The target is Group-specific protein.

Target sequence (residues cited without a prefix): MIPAQVQVSIDEKAVQKFIEGELEKQINQQLLLVDINKLSELTCMSVRYLEEEILRDPRIRVHERKKNRKRWWLAQPTFKAIEEIVSEW

Starting antibody Fv (heavy chain H: and light chain L:, each numbered sequentially): VH: QVKLVQSGAEVKKPGASVKVSCKASGYTSTHYVIAWVRQAPGQGLEWIGEILPSTGVTNYAQKFQGRATMTADTSTSTVYMELSSLRSEDTAVYYCARGYHRKHPGYVWGQGTTVTVSS VL: DIQMTQSPSSLSASVGDRVTITCQASQDIRYYLNWYQQKPGKAPKLLIYYASNLESGVPSRFSGSGSGTDYTFTISSLQPEDIATYYCQQDYSSPATFGGGTKVEIK

Computed backbone of the complex, before any changes:
């Protein structure tokens, strides 16, 4: 999904960047599902690390959903569970 | 050493409900799922669902969605599975199991609870 | 749901024979496959996890191998106490489905 174009008519790159940042924040807060690639992007963890160290934790596994042989996770509770796991580092 | 102890055998009539308990001991963490699996006489193993006791989050096999309800009481380390609208084909041994953990994959099984549904 | 096709459904072999049981998953399960032994009237017992790892206390005559969709369980030298039904289970995603089982008997 492409972020909405910020409506800035007068010399307002700084205003445009601020609005684009707020729109991306709201879009991410509305995510319902994430796949492995989006999780890798959002966490800065490799796909291999996620598979081996994160996604097998029961707190995350219970939020896994599967369709057409592709795995998805419920976004909000998965993010919360990842925060819990990382806080134990 | 994880140990799971289940409630005793039940005899029920069609249309009734049954609630089986599963008490866990030897756990050092609440980060396990508890799964429920049943086995009809002479048949294989059938996965019913799972619960993460620390949050109460559940997943059910589609066949049992709407009939099975799993709950957890963390203060007593006990999980419950309730199956409603019983039919004779629900006659089976019902097992709870500690489900996947990254460091100890594979199920650790309770002793089983026999549920008989007969008219 | 991932379907697990286990073969054969039953077999009969002599003491000392090599026994092989196979499991095929309907999709790649990335080694998340367990093997269980179940004797009559007892709960299943974990023998092999993550396709090839032997559970503590399990005799070394039991082994597992495979990858992707195809997995194999082997008893290198069948013993009388190995009479049981054996099940595979994928633990890749929920529901964590089981194979149909293989009943092993002595000739």
């Amino acid at each position: 999904m492409i972020p909405a174009q910020v409506q800035v008519s007068i010399d307002e790159k700084a205003v445009q960047k601020f609005i684009e940042g707020e729109l991306e924040k709201q879009i991410n807060q509305q995510l319902l599902l994430v796949d492995i690639n989006k999780l890798s992007e959002l966490t800065c963890m490799s796909v291999r690390y996620l598979e081996e160290e994160i996604l097998r934790d029961p707190r995350i596994r219970v939020h896994e959903r599967k369709k057409n042989r592709k795995r998805w996770w419920l976004a909000q509770p998965t993010f919360k569970a990842i925060e819990e796991i990382v806080s134990e580092w | 050493q994880v140990k799971l102890v289940q409630s005793g055998a039940e005899v029920k009539k069609p249309g009734a409900s049954v609630k089986v308990s599963c008490k866990a001991s030897g756990y050092t963490s609440t980060h396990y799922v508890i799964a429920w699996v049943r086995q009809a006489p002479g048949q294989g193993l059938e996965w019913i669902g799972e619960i993460l006791p620390s949050t109460g989050v559940t997943n059910y096999a589609q066949k049992f969605q709407g009939r099975a309800t799993m709950t957890a009481d963390t203060s007593t380390s006990t999980v419950y599975m309730e199956l409603s609208s019983l039919r004779s084909e629900d006659t089976a041994v019902y097992y709870c199991a500690r489900g996947y953990h990254r460091k100890h994959p594979g199920y650790v099984w309770g002793q089983g609870t026999t549920v008989t549904v007969s008219s | 749901d991932i379907q697990m096709t286990q073969s054969p459904s039953s077999l009969s072999a002599s003491v000392g024979d090599r026994v092989t049981i196979t499991c095929q998953a309907s999709q790649d399960i990335r080694y998340y496959l367990n093997w269980y032994q179940q004797k009559p009237g007892k709960a299943p017992k974990l023998l092999i996890y993550y396709a090839s790892n032997l559970e503590s206390g399990v005799p070394s005559r039991f082994s597992g191998s495979g990858s992707g969709t195809d997995y194999t369980f082997t008893i290198s030298s069948l013993q009388p106490e190995d009479i049981a039904t054996y099940y595979c289970q994928q633990d890749y995603s929920s529901p964590a489905t089981f194979g149909g089982g293989t009943k092993v008997e002595i000739k």

Every structure and effect on binding described here comes from computation, not experiment.

Does L:D91Q make the starting design a better or a worse binder?

Result: A much worse binder is predicted. In CDR-L3, L:D91 forms salt bridges and backbone hydrogen bonds with target R56 and R61. Glutamine is polar but uncharged, so losing the attraction to two arginines is a likely cause, although the candidate has no reliable pose to confirm this. The starting design remains the current lead.

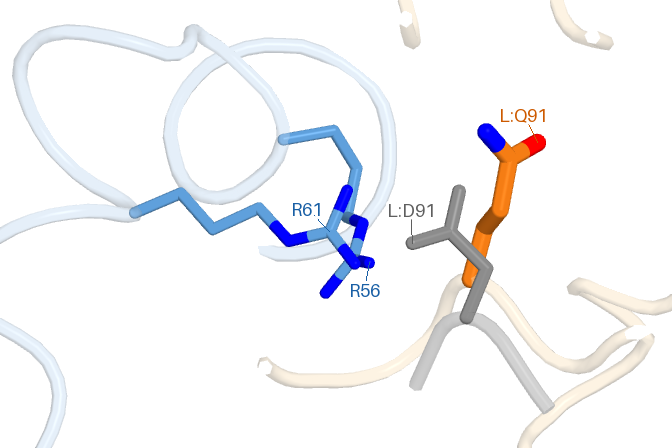
L:D91Q is shown with the old side chain gray, the new one orange, and target R56 and R61 blue. Dashes in these pictures mark polar contacts in a single prediction; a bond that most other predictions lack is treated as absent in the text.

How does H:R102W alter the interaction with the target?

Result: The predicted interaction is diminished. H:R102 in CDR-H3 makes a salt bridge with target E53, which a neutral tryptophan cannot replace. That loss probably matters, but where the new ring would sit is uncertain.

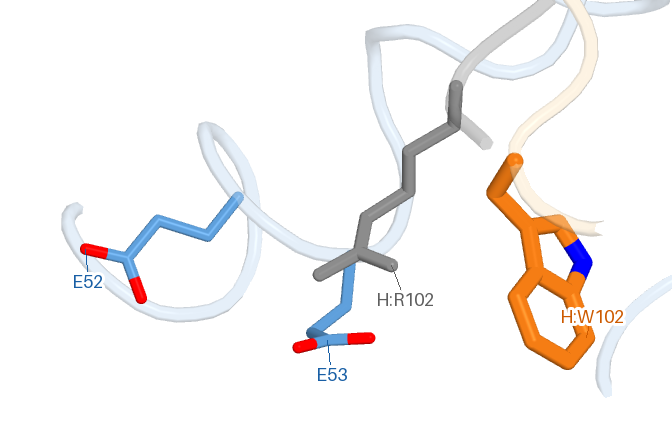
H:R102W is laid onto the earlier pose, near target E52 and E53.

What happens to binding when L:Y32I and L:D91Q are introduced together?

Result: Binding is expected to decrease. Isoleucine in CDR-L1 rests against target R56, as the tyrosine does, but L:Q91 keeps only a backbone hydrogen bond to R61. H:N59 also loses its hydrogen bonds to V62 and R65, while new contacts include L:Y50 with R56 and L:S93 with E64. The setback is smaller than with L:D91Q alone, suggesting that L:Y32I partly compensates in this setting.

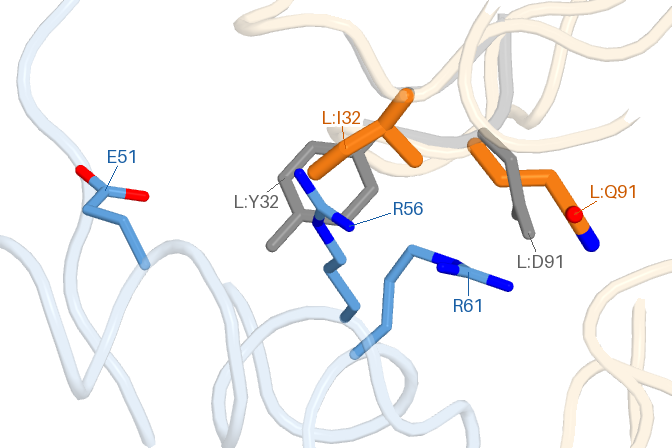
L:Y32I and L:D91Q appear by target E51, R56 and R61, with the old binder laid onto the new pose.

Do H:Y32V, H:V57P, H:Y100E and L:D91A give a better or a worse binder?

Result: A far worse binder is predicted, with no dependable pose. In the current lead, H:Y32 in CDR-H1 grazes target P58, H:V57 in CDR-H2 lies against V62 and H63, and H:Y100 in CDR-H3 leans on R56 and R61. Alanine cannot keep the salt bridges of L:D91, a plausible contributor, but the four effects cannot be separated.

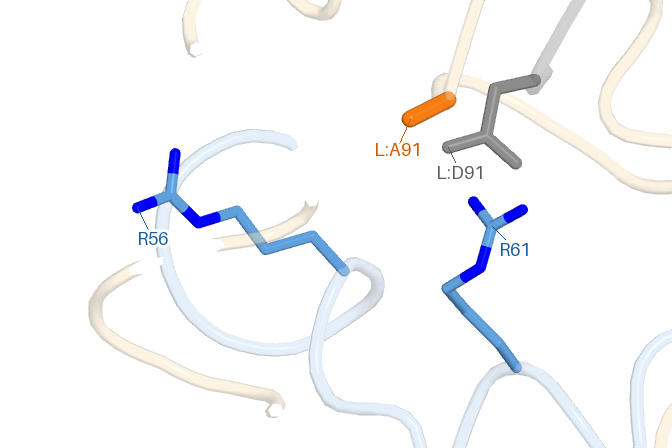
L:D91A is shown beside target R56 and R61.

How do L:R30F, L:Y32R, L:D91L and L:S94D alter the interaction?

Result: The computed interaction is greatly diminished. The CDR-L1 edits replace side chains that meet target E51 and R56. In CDR-L3, one edit removes the acid paired with R56 and R61, while another adds an acid where L:S94 only brushes R61. The charges may now be poorly matched, though the structure is too uncertain to tell.

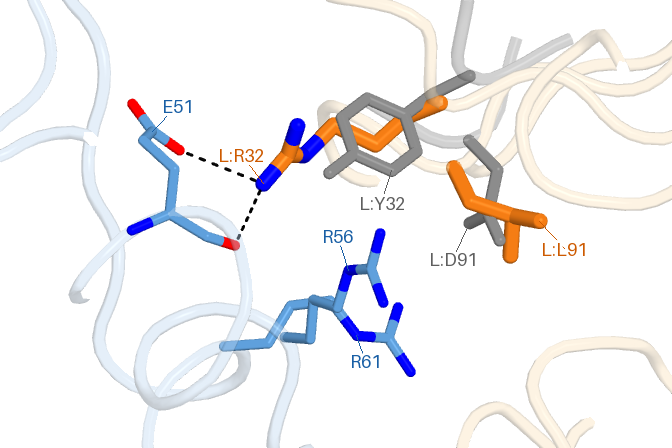
L:Y32R and L:D91L are shown with target E51, R56 and R61.

What happens to binding with H:H31F, H:L52F, H:Y100P and L:D91S?

Result: Predicted binding decreases sharply, and the candidate cannot be placed with confidence. Phenylalanine cannot reproduce the side-chain hydrogen bond from H:H31 in CDR-H1 to target R59, and it adds bulk where H:L52 in CDR-H2 meets R59 and V62. The other edits remove a ring and a charge beside R56 and R61. Any of these could contribute.

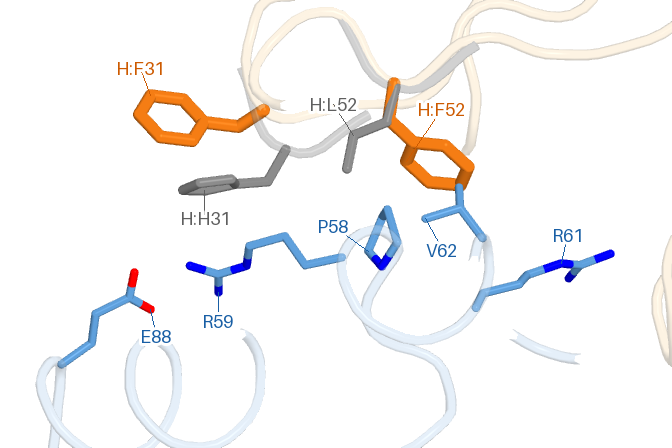
H:H31F and H:L52F are laid onto the earlier pose, near target P58, R59 and V62.

Is the binder better or worse with H:Y100E and L:Y92F?

Result: It is predicted to be worse. H:Y100E trades aromatic packing against target R56 and R61 for a negative charge, while L:Y92F in CDR-L3 keeps its ring but loses the hydroxyl that can hydrogen-bond to R71. Without a trustworthy pose, it is unclear whether the glutamate reaches either arginine or which edit costs more.

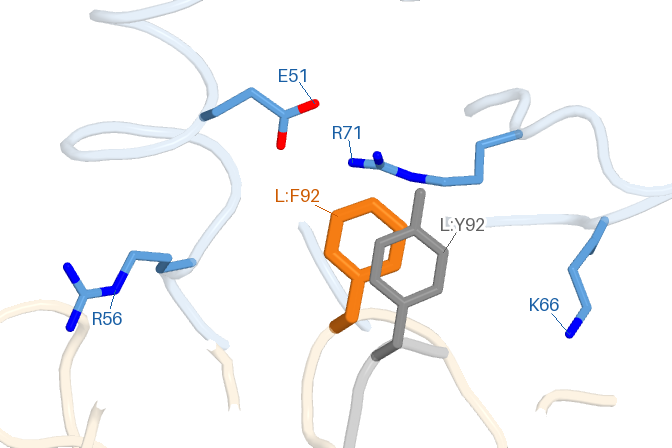
L:Y92F is shown among target E51, R56, K66 and R71.

How does L:S94Y alter the interaction?

Result: The modelled interaction is diminished. Serine at this CDR-L3 position hardly reaches target R61, whereas tyrosine packs against R61 and V62, and L:Y50 gains contact with R56. However, L:D91 loses its salt bridge and backbone hydrogen bond to R56. The added packing seems not to repay those polar losses.

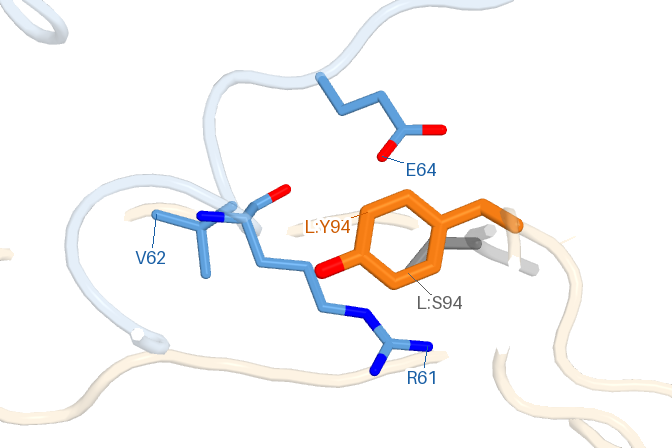
L:S94Y is shown near target R61, V62 and E64.

What happens to binding with L:Y32R alone?

Result: Binding decreases in the prediction. Arginine preserves the tyrosine's packing against target R56 and adds a hydrogen bond to the E51 backbone, but it brings a positive charge close to R56. Repulsion probably contributes, along with the loss of hydrogen bonds from L:D91 to R56 and from H:N59 to V62 and R65.

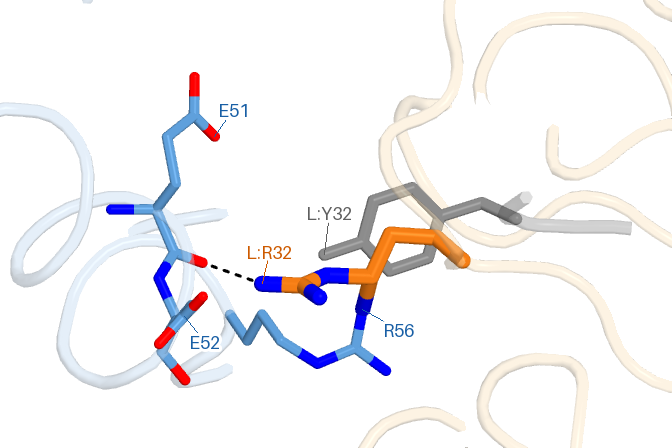
L:Y32R is shown beside target E51, E52 and R56.

Do H:H31Y, H:Y32R, H:R102K and L:Y92W make a better or a worse binder?

Result: A much worse binder is expected. The edits alter the partners of target R59, E53 and R71, and put a positive charge where H:Y32 skims P58. Lysine could in principle still pair with E53, and tryptophan could still lie against R71, but no convincing pose emerges and the cause stays unresolved.

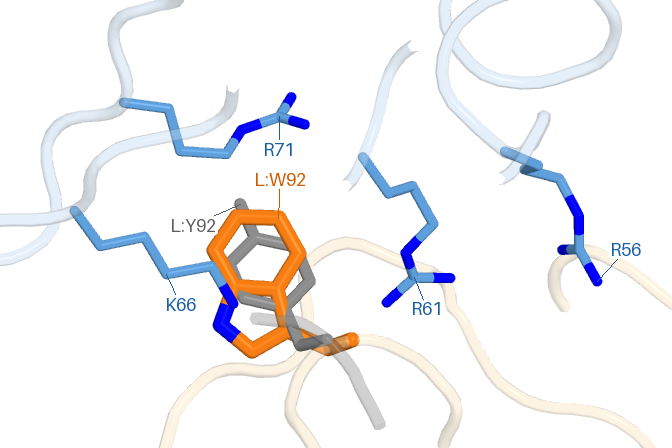
L:Y92W is shown with target R56, R61, K66 and R71.

How does L:S94W alter the interaction?

Result: The predicted interaction is enhanced, and this candidate becomes the current lead. In place of serine's faint contact with target R61, tryptophan hydrogen-bonds to the backbone of E64 and packs against R65, both in a strand. Neighbouring L:S93 gains hydrogen bonds to E64 and K66. Since tyrosine fares poorly here, the benefit likely reflects the indole's shape and hydrogen-bond donor more than bulk alone.

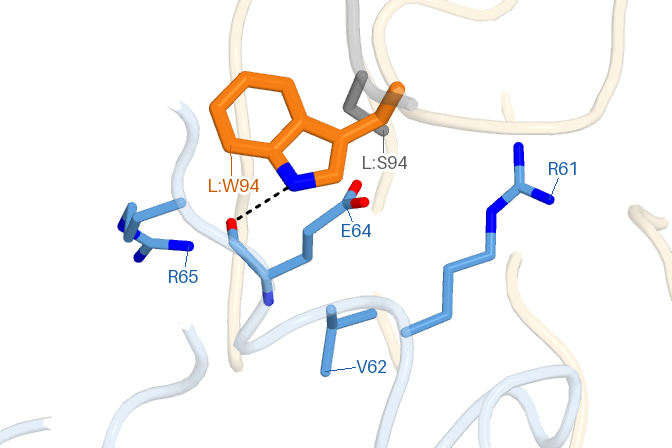
L:S94W is shown alongside target R61, V62, E64 and R65.

What happens to binding when H:H31G, H:L52F, H:Y100H and L:Y32F are added?

Result: Computed binding falls steeply. Glycine removes the side chain that meets target R59, H:L52F enlarges the one against R59 and V62, and both tyrosines that these edits replace rest on R56. The new contacts cannot be modelled reliably, so no single edit takes the blame.

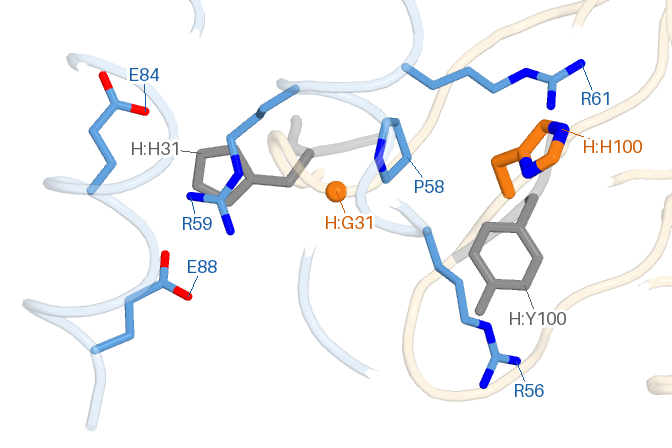
H:Y100H and H:H31G are shown near target R56, P58, R59 and R61.

Is the binder better or worse with H:L52M and L:D91Y?

Result: A worse binder is predicted. Methionine retains leucine's contacts with target R59 and V62. L:Y91 packs against R61 and keeps a backbone hydrogen bond to it, but both salt bridges disappear. The pose shifts, bringing H:V33 against P58, R59 and V62 while separating H:H31 from R59 and L:R30 from E51. The missing acid is again a likely factor.

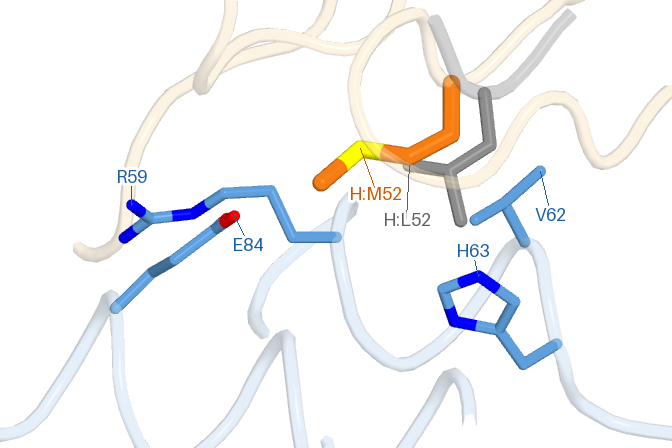
H:L52M appears by target R59, V62 and H63, with the old binder laid onto the new pose.

How do L:Y32S and L:S93Y alter the interaction?

Result: The interaction is expected to be diminished. The small L:S32 scarcely reaches target R56, and L:Y93 in CDR-L3 exchanges hydrogen bonds to E64 and K66 for packing against R71. L:D91 also loses its backbone hydrogen bond to R56 and its salt bridge to R61. Together, the edits appear to thin the light chain's polar network.

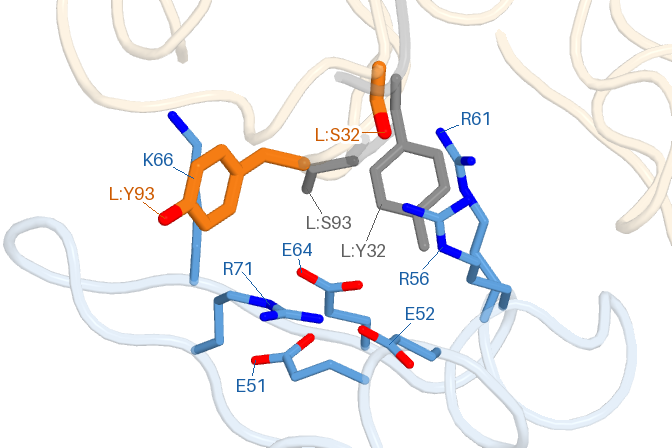
L:Y32S and L:S93Y are shown with target R56, E64, K66 and R71.

What happens to binding with H:Y100S and L:Q27N?

Result: Predicted binding increases, and both edits join L:S94W in the current lead. H:S100 gives up the tyrosine's packing against target R56 and only grazes P58 and R61, while adjacent H:H101 now settles against P58. In CDR-L1, L:N27 turns a marginal contact with R69 into a closer one. A smaller H:100 may let CDR-H3 fit better, but neither edit is tested alone.

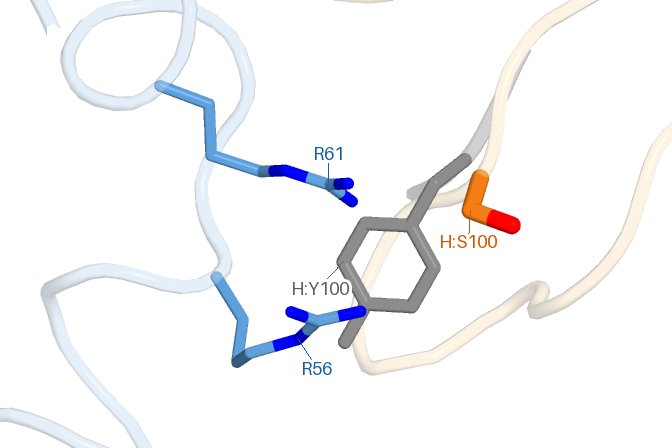
H:Y100S is shown beside target R56 and R61.

Do H:V33L, H:H101Q, L:N27Q and L:A96D give a better or a worse binder?

Result: A better binder is predicted, and it becomes the current lead. In CDR-H1, the longer H:L33 packs against target P58 and R61, where valine only skims P58 and V62. H:Q101 maintains the P58 contact, and the restored L:Q27 eases away from R69. In CDR-L3, L:D96 replaces an alanine with no steady contact and forms a salt bridge to R61.

H:E50 in CDR-H2 also pairs with R61, H:L52 reaches P58, and H:R102 gains a backbone-to-backbone hydrogen bond with R56. Meanwhile, L:D91 releases R61 and L:W94 leaves R65. Giving R56 and R61 separate acidic partners may help, though the gain belongs to the edits as a group.

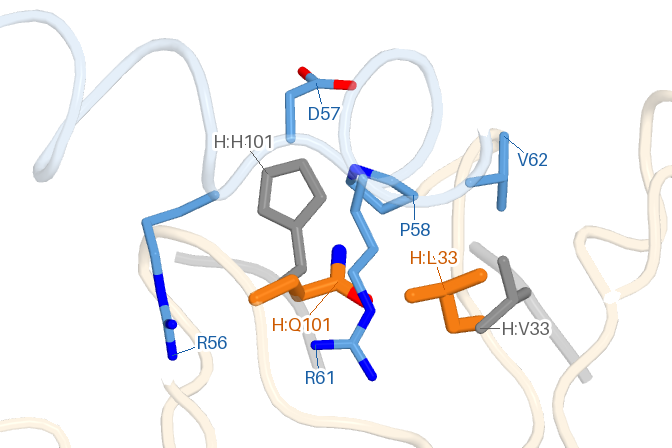
H:V33L and H:H101Q are shown near target R56, P58, R61 and V62.

How do H:L33V and L:W94Y alter the interaction?

Result: The modelled interaction is greatly diminished, so the current lead stands. Valine loses leucine's close fit against target P58 and R61. Tyrosine keeps its own backbone hydrogen bond and packing with E64, but lacks tryptophan's bond to the E64 backbone and its contact with R61. The links from H:E50 to R61, H:L52 to P58 and the H:R102 backbone to R56 also vanish, suggesting that one or both larger side chains support the surrounding contacts.

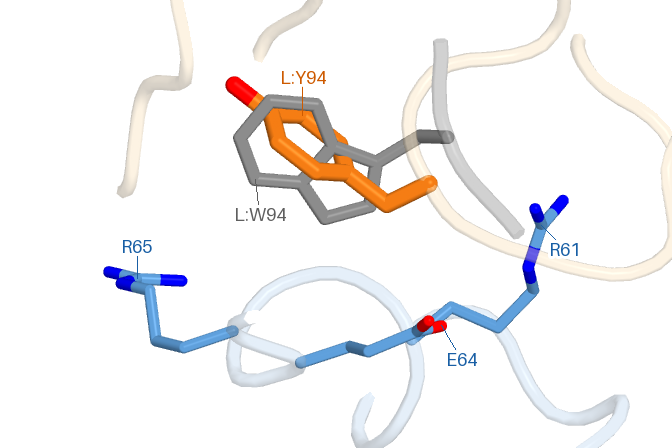
L:W94Y is shown beside target R61, E64 and R65.

The best design overall carries H:V33L, H:Y100S, H:H101Q, L:S94W and L:A96D. It is predicted to bind far better than the starting design, and its interface is modelled with confidence.

Final sequence: VH: QVKLVQSGAEVKKPGASVKVSCKASGYTSTHYLIAWVRQAPGQGLEWIGEILPSTGVTNYAQKFQGRATMTADTSTSTVYMELSSLRSEDTAVYYCARGSQRKHPGYVWGQGTTVTVSS VL: DIQMTQSPSSLSASVGDRVTITCQASQDIRYYLNWYQQKPGKAPKLLIYYASNLESGVPSRFSGSGSGTDYTFTISSLQPEDIATYYCQQDYSWPDTFGGGTKVEIK

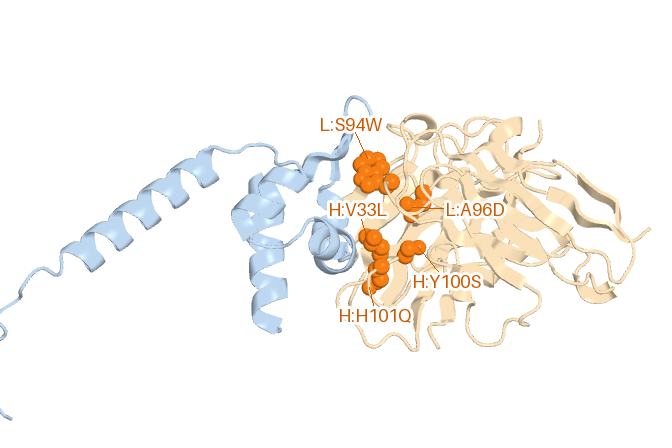
The final complex shows the target in pale blue, the binder in pale orange, and the side chains that differ from the start as orange spheres.

The predictions favor acidic partners for the target's central arginines: L:D91 for R56, and L:D96 with H:E50 for R61. Basic H:R102 and L:R30 complement E53 and E51. Aliphatic H:L33, H:L52 and H:V57 cover the helical patch around P58 and V62, with H:H31 hydrogen-bonding to R59 and a small H:S100 accommodated beside H:Q101. Along the target's strands, the favored residues are tryptophan at L:94 for the E64 backbone, serine at L:93 for E64 and K66, and tyrosine at L:92 for R71.

The predictions disfavor every candidate that removes the L:91 acid, as well as arginine at L:32 beside R56, tryptophan at H:102 and tyrosine at L:94. Extra bulk appears useful when it adds to the network of salt bridges and hydrogen bonds, and is best avoided where it trades those bonds for packing alone.